# A nanobody against a thioredoxin family protein

The starting design is a 119-residue nanobody that sits mostly on the loops and a short strand of a thioredoxin family protein from an Acidobacteriota bacterium. All structures and binding outcomes here are computed, not measured.

Target: MKVELYYFADCPSWQRARENLEHALQLEQISAHVEAILVTDSADVQLKRFIGSPTIRINGVDIEGAVAETQGYAYGCRVYADGTRTAGWPSVNQVRRALQRECRN

Starting design: QVQLQESGGGLVQAGGSLRLSCAASERTDSFILIGWYRQAPGKEREFVATIFSNGFTYYADSVKGRFTISRDNAKNTVYLQMNSLKPEDTAVYYCAAFGPDGYDDFDYWGQGTQVTVSS

This is the structural model for those sequences.
Amino acid sequence: MKVELYYFADCPSWQRARENLEHALQLEQISAHVEAILVTDSADVQLKRFIGSPTIRINGVDIEGAVAETQGYAYGCRVYADGTRTAGWPSVNQVRRALQRECRN
Amino acid sequence: QVQLQESGGGLVQAGGSLRLSCAASERTDSFILIGWYRQAPGKEREFVATIFSNGFTYYADSVKGRFTISRDNAKNTVYLQMNSLKPEDTAVYYCAAFGPDGYDDFDYWGQGTQVTVSS
């Protein structure tokens, strides 16, 4: 299982995303190396198909699903919604659901 | 204890503009994000716009190009400039902030301000 965390350096949310990702992996009992990938500029945004910081991909698929890329590529922050909760990083449960989907495949 | 107070709502004709203010009891850049939600009668509350502590902004698709979020840290205030208003923008607008470290499950909300857009 390939697990990637994309971010830009001044993002206020990416450490929270890493903590929740590591916690979700622990709860699902998945041994995977988390590759943290710095996005550096607008050309790198295009190269990495970056849709905002933080982005988590599991086996190359965004945790909000393949449709997430339809919002376009941008050097900026992104918003995660889980019910009525809105934050700049995904909840542990959002990450767990994405891990569970990829384990079924 | 964080307190948020909205102001600037009112009645406006379609195509008009309003500027909403959200006064916070703490510096607005101390929140990971602070922004605006709205709720129309009979609908669920929906996200409108937010500004992050690093100054980046994010908008719902329905308001992009028409609404602008900004802040004045010296006044502890976040603004929502609403231009080209439509009747479907009619709602109670809420200021909301997502707290600092260790509070990712806590939200702070204002009481709301009514925006009514007539045709």
């Amino acid at each position: 299982m390939k697990v990637e965390l994309y971010y830009f350096a001044d993002c206020p949310s990416w450490q929270r995303a890493r903590e929740n990702l590591e916690h979700a992996l622990q709860l699902e009992q998945i041994s995977a190396h988390v590759e943290a990938i710095l996005v550096t500029d607008s050309a790198d945004v295009q190269l990495k198909r970056f849709i905002g910081s933080p982005t988590i991909r599991i086996n190359g698929v965004d945790i909000e699903g393949a449709v997430a890329e339809t919002q376009g590529y941008a050097y900026g922050c992104r918003v995660y919604a889980d019910g009525t909760r809105t934050a700049g990083w995904p909840s542990v449960n959002q990450v767990r659901r994405a891990l569970q989907r990829e384990c079924r495949n | 204890q964080v307190q948020l107070q909205e102001s600037g709502g009112g009645l406006v004709q379609a195509g008009g503009s309003l500027r909403l203010s959200c006064a916070a009891s703490e510096r607005t850049d101390s929140f990971i994000l602070i922004g605006w939600y709205r709720q129309a009668p009979g609908k669920e509350r929906e996200f409108v716009a937010t500004i992050f502590s690093n100054g980046f902004t994010y908008y719902a698709d329905s308001v992009k190009g028409r609404f602008t979020i900004s802040r004045d840290n010296a006044k502890n205030t976040v603004y929502l400039q609403m231009n080209s208003l439509k009747p479907e923008d009619t709602a109670v607008y809420y200021c909301a902030a997502f707290g600092p470290d260790g509070y990712d499950d806590f939200d702070y909300w204002g009481q709301g301000t009514q925006v009514t857009v007539s045709s």

Numbering is sequential along each chain, not by an antibody scheme. The binder's CDR2 covers the loops around target P12 and C77, with binder F52 touching both. CDR1 meets target A87 and W89, framework Y37 hydrogen-bonds to target T86, and CDR3 reaches target R85. Each round alters the running best, initially this design.

## CDR3 at target R85, CDR2 at the target loops

Round 1 makes D104L. The aspartate has a salt bridge and a backbone hydrogen bond to target R85. Against the target, the D104L form is predicted to perform worse than the running best. No reliable pose emerges, plausibly because leucine cannot pair with arginine's charge.

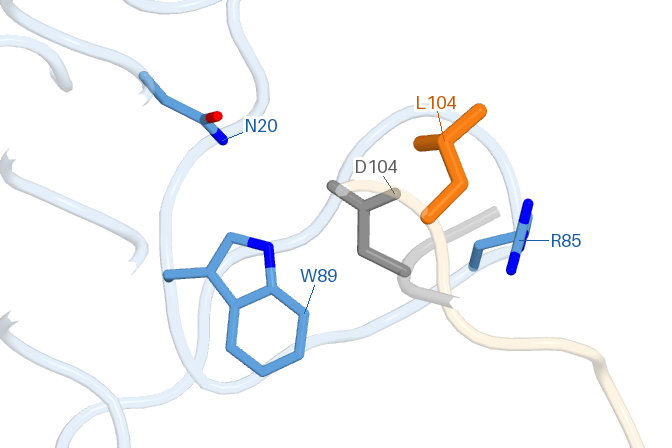
D104L near target N20, R85 and W89, with the old side chain gray, the new one orange and target residues blue. Here and below, any dashes link polar atoms that lie close in one sampled model; the text follows the consensus of the predictions, so the two can differ.

Round 2 combines N54M, F56S and D101Q. N54 hydrogen-bonds to the backbone of target D10 and touches P12; F56 lies against target F8, Y75, G76 and C77; D101 grazes target R16. The bottom line is poorer predicted binding. The placement is uncertain, and losing either the amide or the ring could contribute.

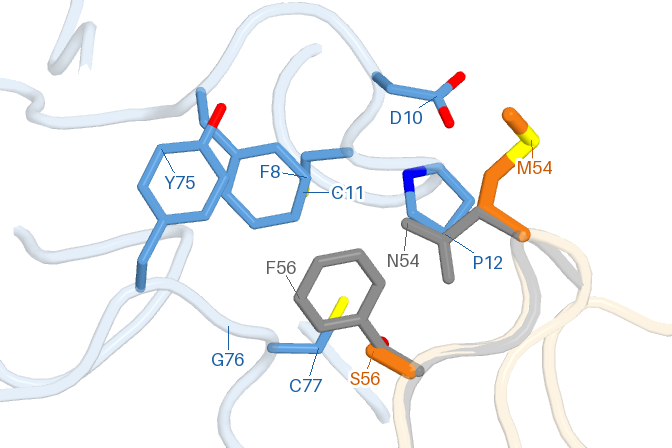
F56S and N54M, laid onto the earlier pose, near target F8, D10, P12 and Y75.

Round 3 tries N54S alone, replacing the amide beside target D10 and P12. Once it is introduced, the nanobody is expected to bind more weakly. Its contacts cannot be assigned, but serine, though polar, may be too short to reach the target backbone.

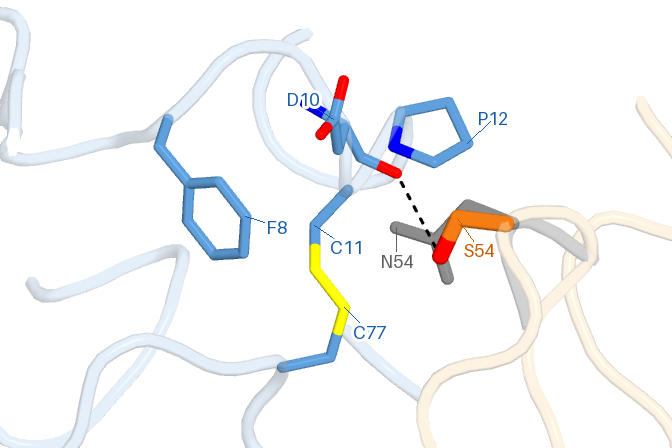
N54S beside target D10, C11 and P12.

Round 4 joins F56M, D104G and D107Y. F56 covers the patch around target F8, D104 pairs with target R85, and D107 has no lasting contact. This form performs worse than the running best in the prediction. No clear pose results, perhaps because both a ring and a charge pair are removed.

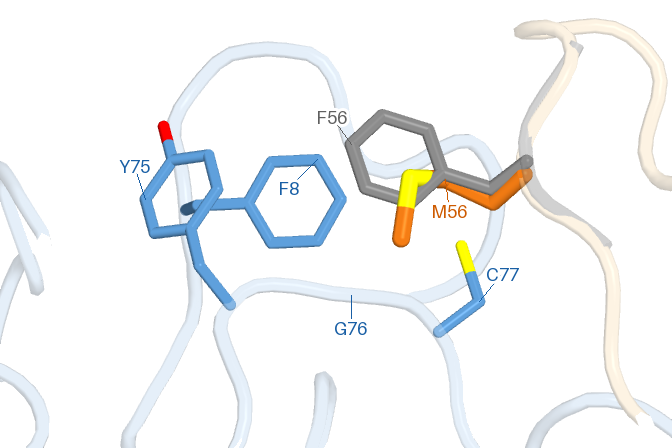
F56M, laid onto the earlier pose, near target F8, Y75, G76 and C77.

## The surface around target A87 and W89

Round 5 brings I32W, S53L and N54I. I32 rests on target W89, S53 brushes target P12, and N54 bonds to target D10. The predicted result is poorer binding. The complex is poorly defined; added bulk and the missing amide are both possible causes.

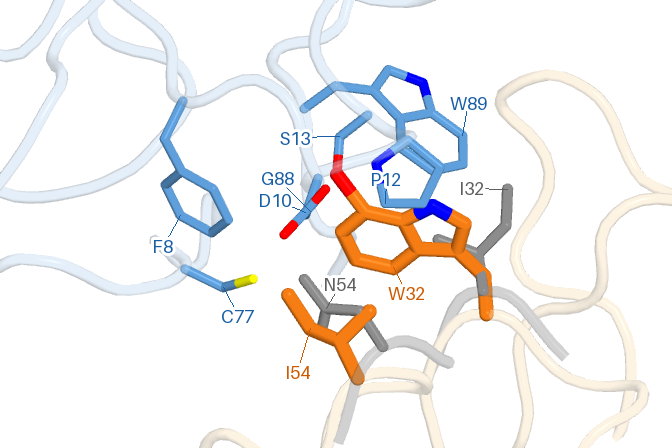
I32W and N54I among target D10, P12 and W89.

Round 6 makes I32L, F56Y and F98I. I32 touches target W89, F56 the target's F8 patch, and F98 target A87 and W89. With these changes, the design becomes a weaker predicted binder. Each is chemically mild, and without a trustworthy pose the loss is unexplained.

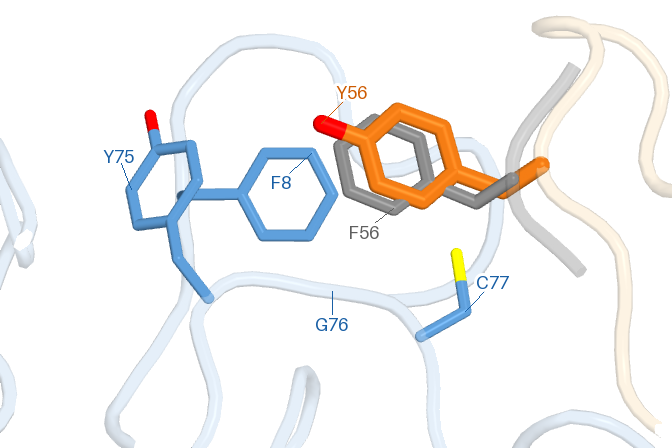
F56Y beside target F8, Y75, G76 and C77.

Round 7 combines L33S, F56Y and F98Y. L33 and F98 share target A87, and F56 covers the target's F8 patch. Against the target, the modelled variant does worse than the running best. It finds no dependable placement. Each change adds a hydroxyl, which may be costly to bury.

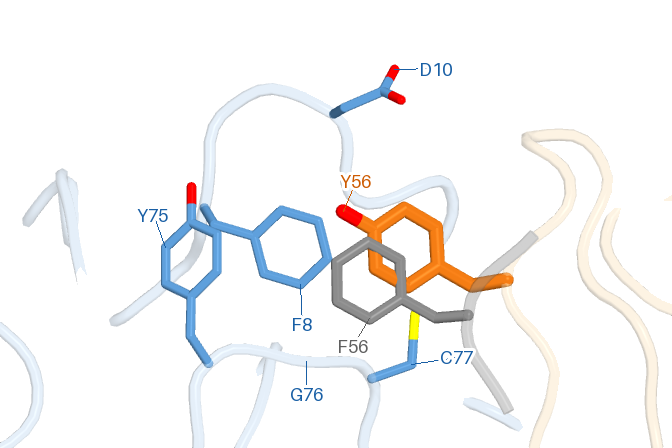
F56Y with target F8, D10, Y75 and C77.

Round 8 tries I32L, F56Y and D101R, where the old residues meet target W89, the F8 patch and, faintly, R16. The bottom line is poorer computed binding. The pose is unresolved. Arginine might repel target R16, but the other two changes also appear in round 6.

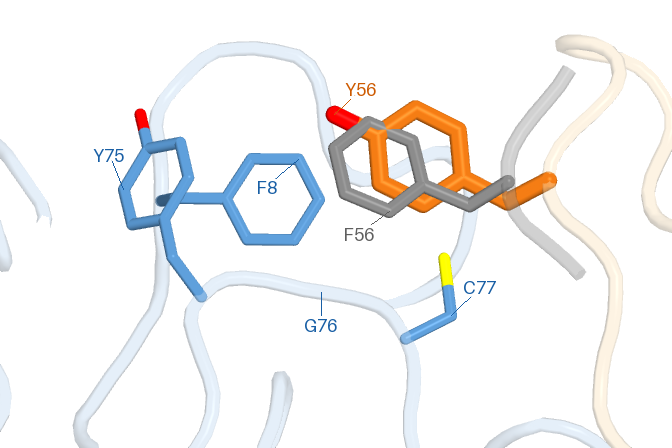
F56Y near target F8 and Y75 to C77.

Round 9 makes F98E, replacing the ring against target A87 and W89. Once glutamate is introduced, predicted binding weakens. No firm contacts can be read, but burying a charge against a methyl group and an indole is probably unfavorable.

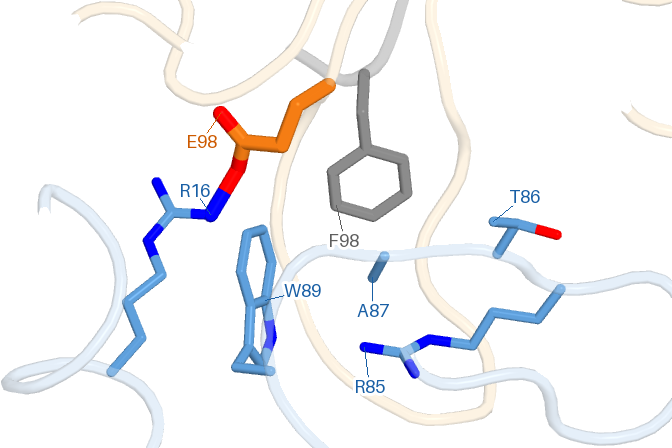
F98E near target R16, A87 and W89.

## The polar contacts at target R85, D10 and Q71

Round 10 applies D104V to the salt-bridge partner of target R85. This form is predicted to perform worse than the running best. Like leucine, valine gives no convincing pose. Both retain a backbone able to hydrogen-bond, which suggests that the carboxylate is what matters.

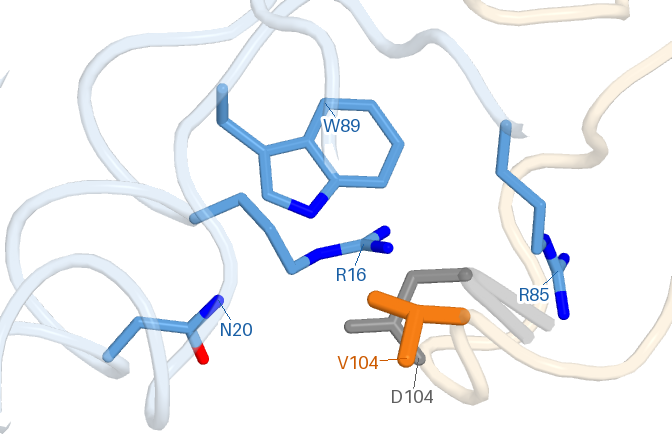
D104V among target R16, N20, R85 and W89.

Round 11 joins I32D, N54E and F56M, at the contacts with target W89, D10 and the F8 patch. The prediction comes out as poorer binding. The geometry is uncertain, though aspartate may suit the indole badly and glutamate may repel target D10.

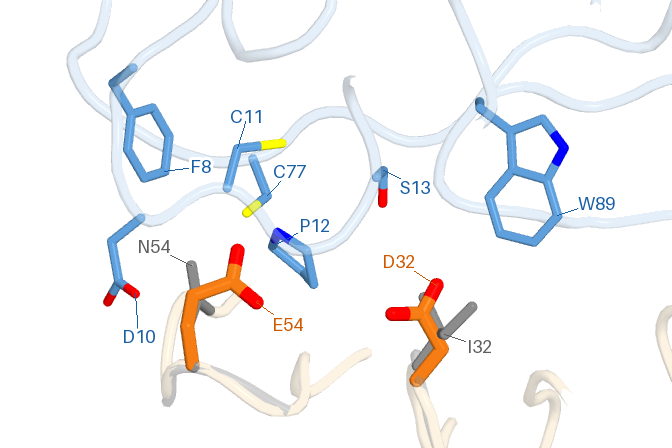
I32D and N54E, laid onto the earlier pose, near target D10, P12 and W89.

Round 12 makes Y58I. The tyrosine hydrogen-bonds to target Q71 and leans on V79. With isoleucine in place, the nanobody is expected to be a weaker binder. It cannot be placed reliably; the shorter side chain, lacking a hydroxyl, presumably cannot serve both contacts.

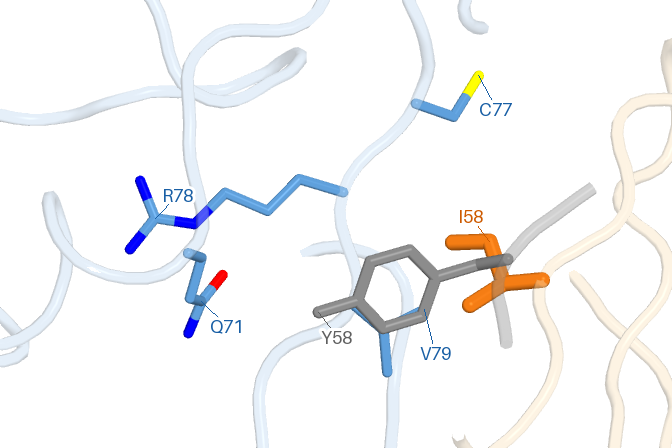
Y58I near target Q71, R78 and V79.

## CDR1 and CDR3 between target A87 and R16

Round 13 makes L33M, where leucine rests against target A87. Against the target, the L33M form is predicted to perform far better than the running best, and it is carried forward. Methionine touches the same alanine, while binder F52 loses contact with target V79. These contacts do not explain the gain, although a flexible, unbranched chain may fit more closely.

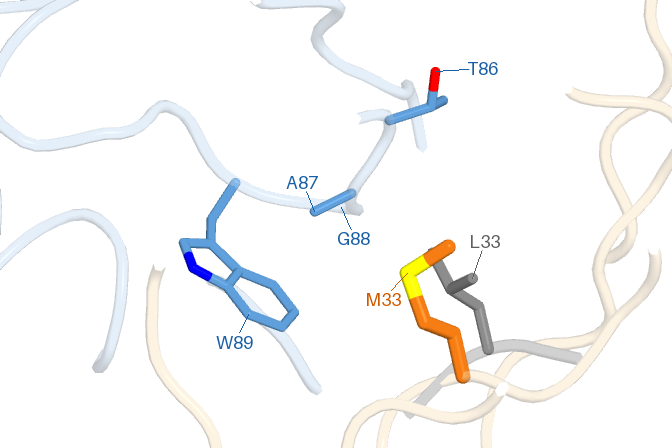
L33M beside target T86, A87, G88 and W89.

Round 14 adds I32A, F56Y and F98I to the M33 design. I32 and F98 touch target W89, F98 also target A87, and F56 the target's F8 patch. The bottom line is much poorer predicted binding. A32 and I98 keep those partners, Y56 loses target Y75, and D104 gains a hydrogen bond to target N20. A displaced ring or alanine's smaller surface could be responsible.

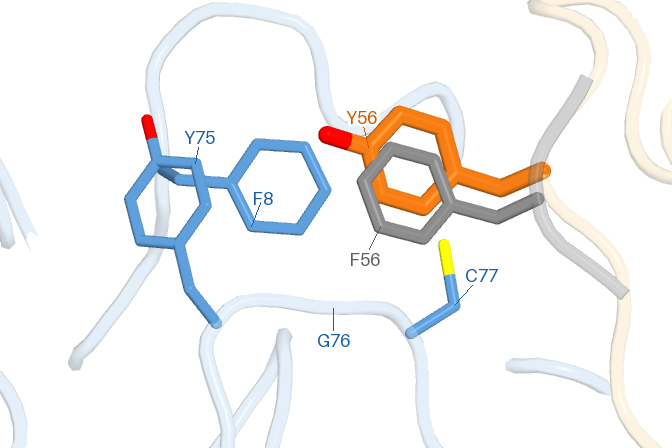
F56Y with target F8, Y75, G76 and C77.

Round 15 combines F98I, G102S and Y103R, again on the M33 design. F98 contacts target A87 and W89, G102 makes a backbone hydrogen bond to target R16, and Y103 lies against that arginine. Once these are introduced, the design becomes a far tighter predicted binder, and all three are carried forward.

I98 and S102 preserve the earlier contacts, while R103 only skims target R16 and W89. Binder D104 gains a hydrogen bond to target N20, D105 meets target R85, and F52 regains target V79. Binder Y37 and Y58 lose their packing against target T86 and R78, respectively. CDR3 may be seating itself better, but no single change can take the credit, and F98I also appears in rounds 6 and 14.

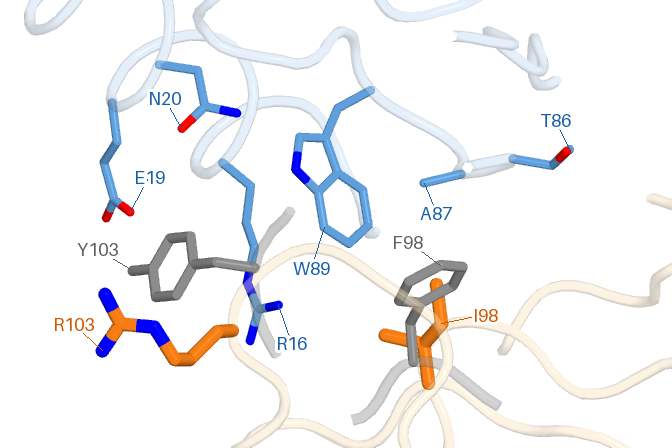
F98I and Y103R among target R16, N20, A87 and W89.

Round 16 makes I98T in this new running best, where isoleucine spans target A87 and W89. The modelled I98T form performs far worse. Threonine keeps only target W89, which loses its hydrogen bond with binder D104 and gains a backbone one with binder R103. Threonine is branched like isoleucine but smaller and polar, so the site appears to need nonpolar bulk, consistent with F98E.

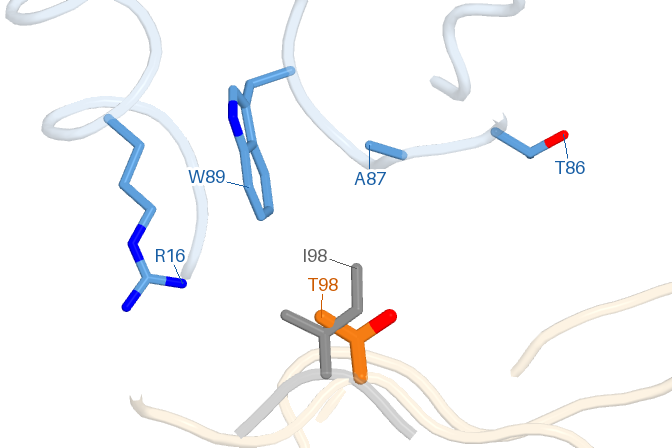
I98T near target T86, A87 and W89.

Round 17 tries D101N, at a glancing contact with target R16. The bottom line is that predicted binding is essentially unaffected, and D101 stays. Asparagine touches the arginine just as lightly, suggesting that this charge contributes little.

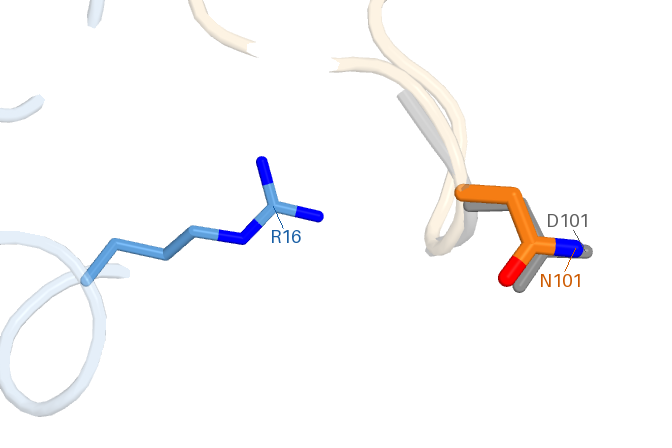
D101N beside target R16.

## Along target V79 and the R85–A87 strand

Round 18 joins T50Y, N54W and D104S. T50 brushes target V79, N54 meets target D10 and P12, and D104 now bonds to target N20, R85 and W89. With these changes, the nanobody is expected to bind far more weakly. No credible pose remains. Two large rings may crowd CDR2, while serine gives up the salt bridge.

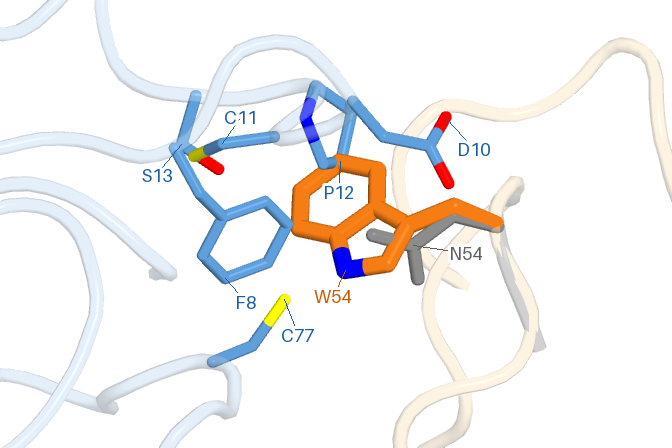
N54W, laid onto the earlier pose, near target F8, D10 and P12.

Round 19 makes M33F, I98V and F106Y. M33 and I98 share target A87, I98 also touches target W89, and F106 just reaches target T86. Against the target, this form is predicted to perform far worse than the running best. Its placement is uncertain; a rigid ring at 33 and a shorter chain at 98 may spoil the fit around the alanine.

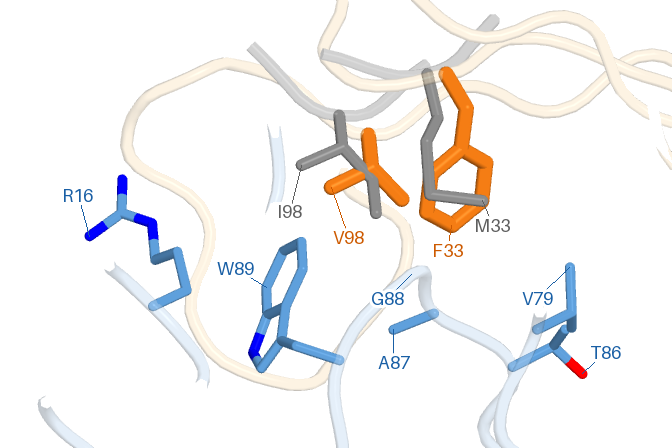
M33F and I98V around target T86, A87, G88 and W89.

## The whole interface

The overall best design comes from round 15 and carries L33M, F98I, G102S and Y103R. It is predicted to bind far better than the start, with a well-defined modelled interface.

Best design: QVQLQESGGGLVQAGGSLRLSCAASERTDSFIMIGWYRQAPGKEREFVATIFSNGFTYYADSVKGRFTISRDNAKNTVYLQMNSLKPEDTAVYYCAAIGPDSRDDFDYWGQGTQVTVSS

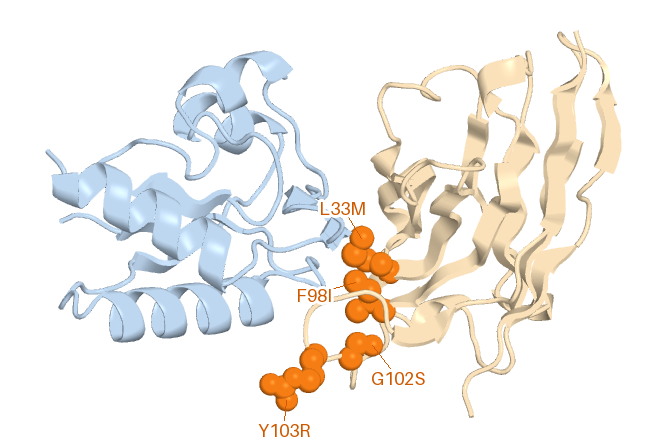
The whole final complex, with the target pale blue, the binder pale orange and side chains that differ from the start as orange spheres.

The predictions favor well-fitted nonpolar side chains around target A87 and W89: methionine at binder position 33 and isoleucine at 98, the latter alongside S102 and R103. They also favor two polar anchors, N54 for the backbone of target D10, and D104 for target R85, N20 and W89. The charge at binder position 101 seems dispensable.

Over the target loops, the favored design keeps aromatic F52, F56 and Y58, with I32 now against target P12. Of these, only Y58 is tested alone: F52 is never varied, and I32 and F56 change only in combinations.

The clearest things to avoid, by these predictions, are a hydrophobic residue at binder position 104, serine at 54, isoleucine at 58, and a charged or small polar side chain at 98.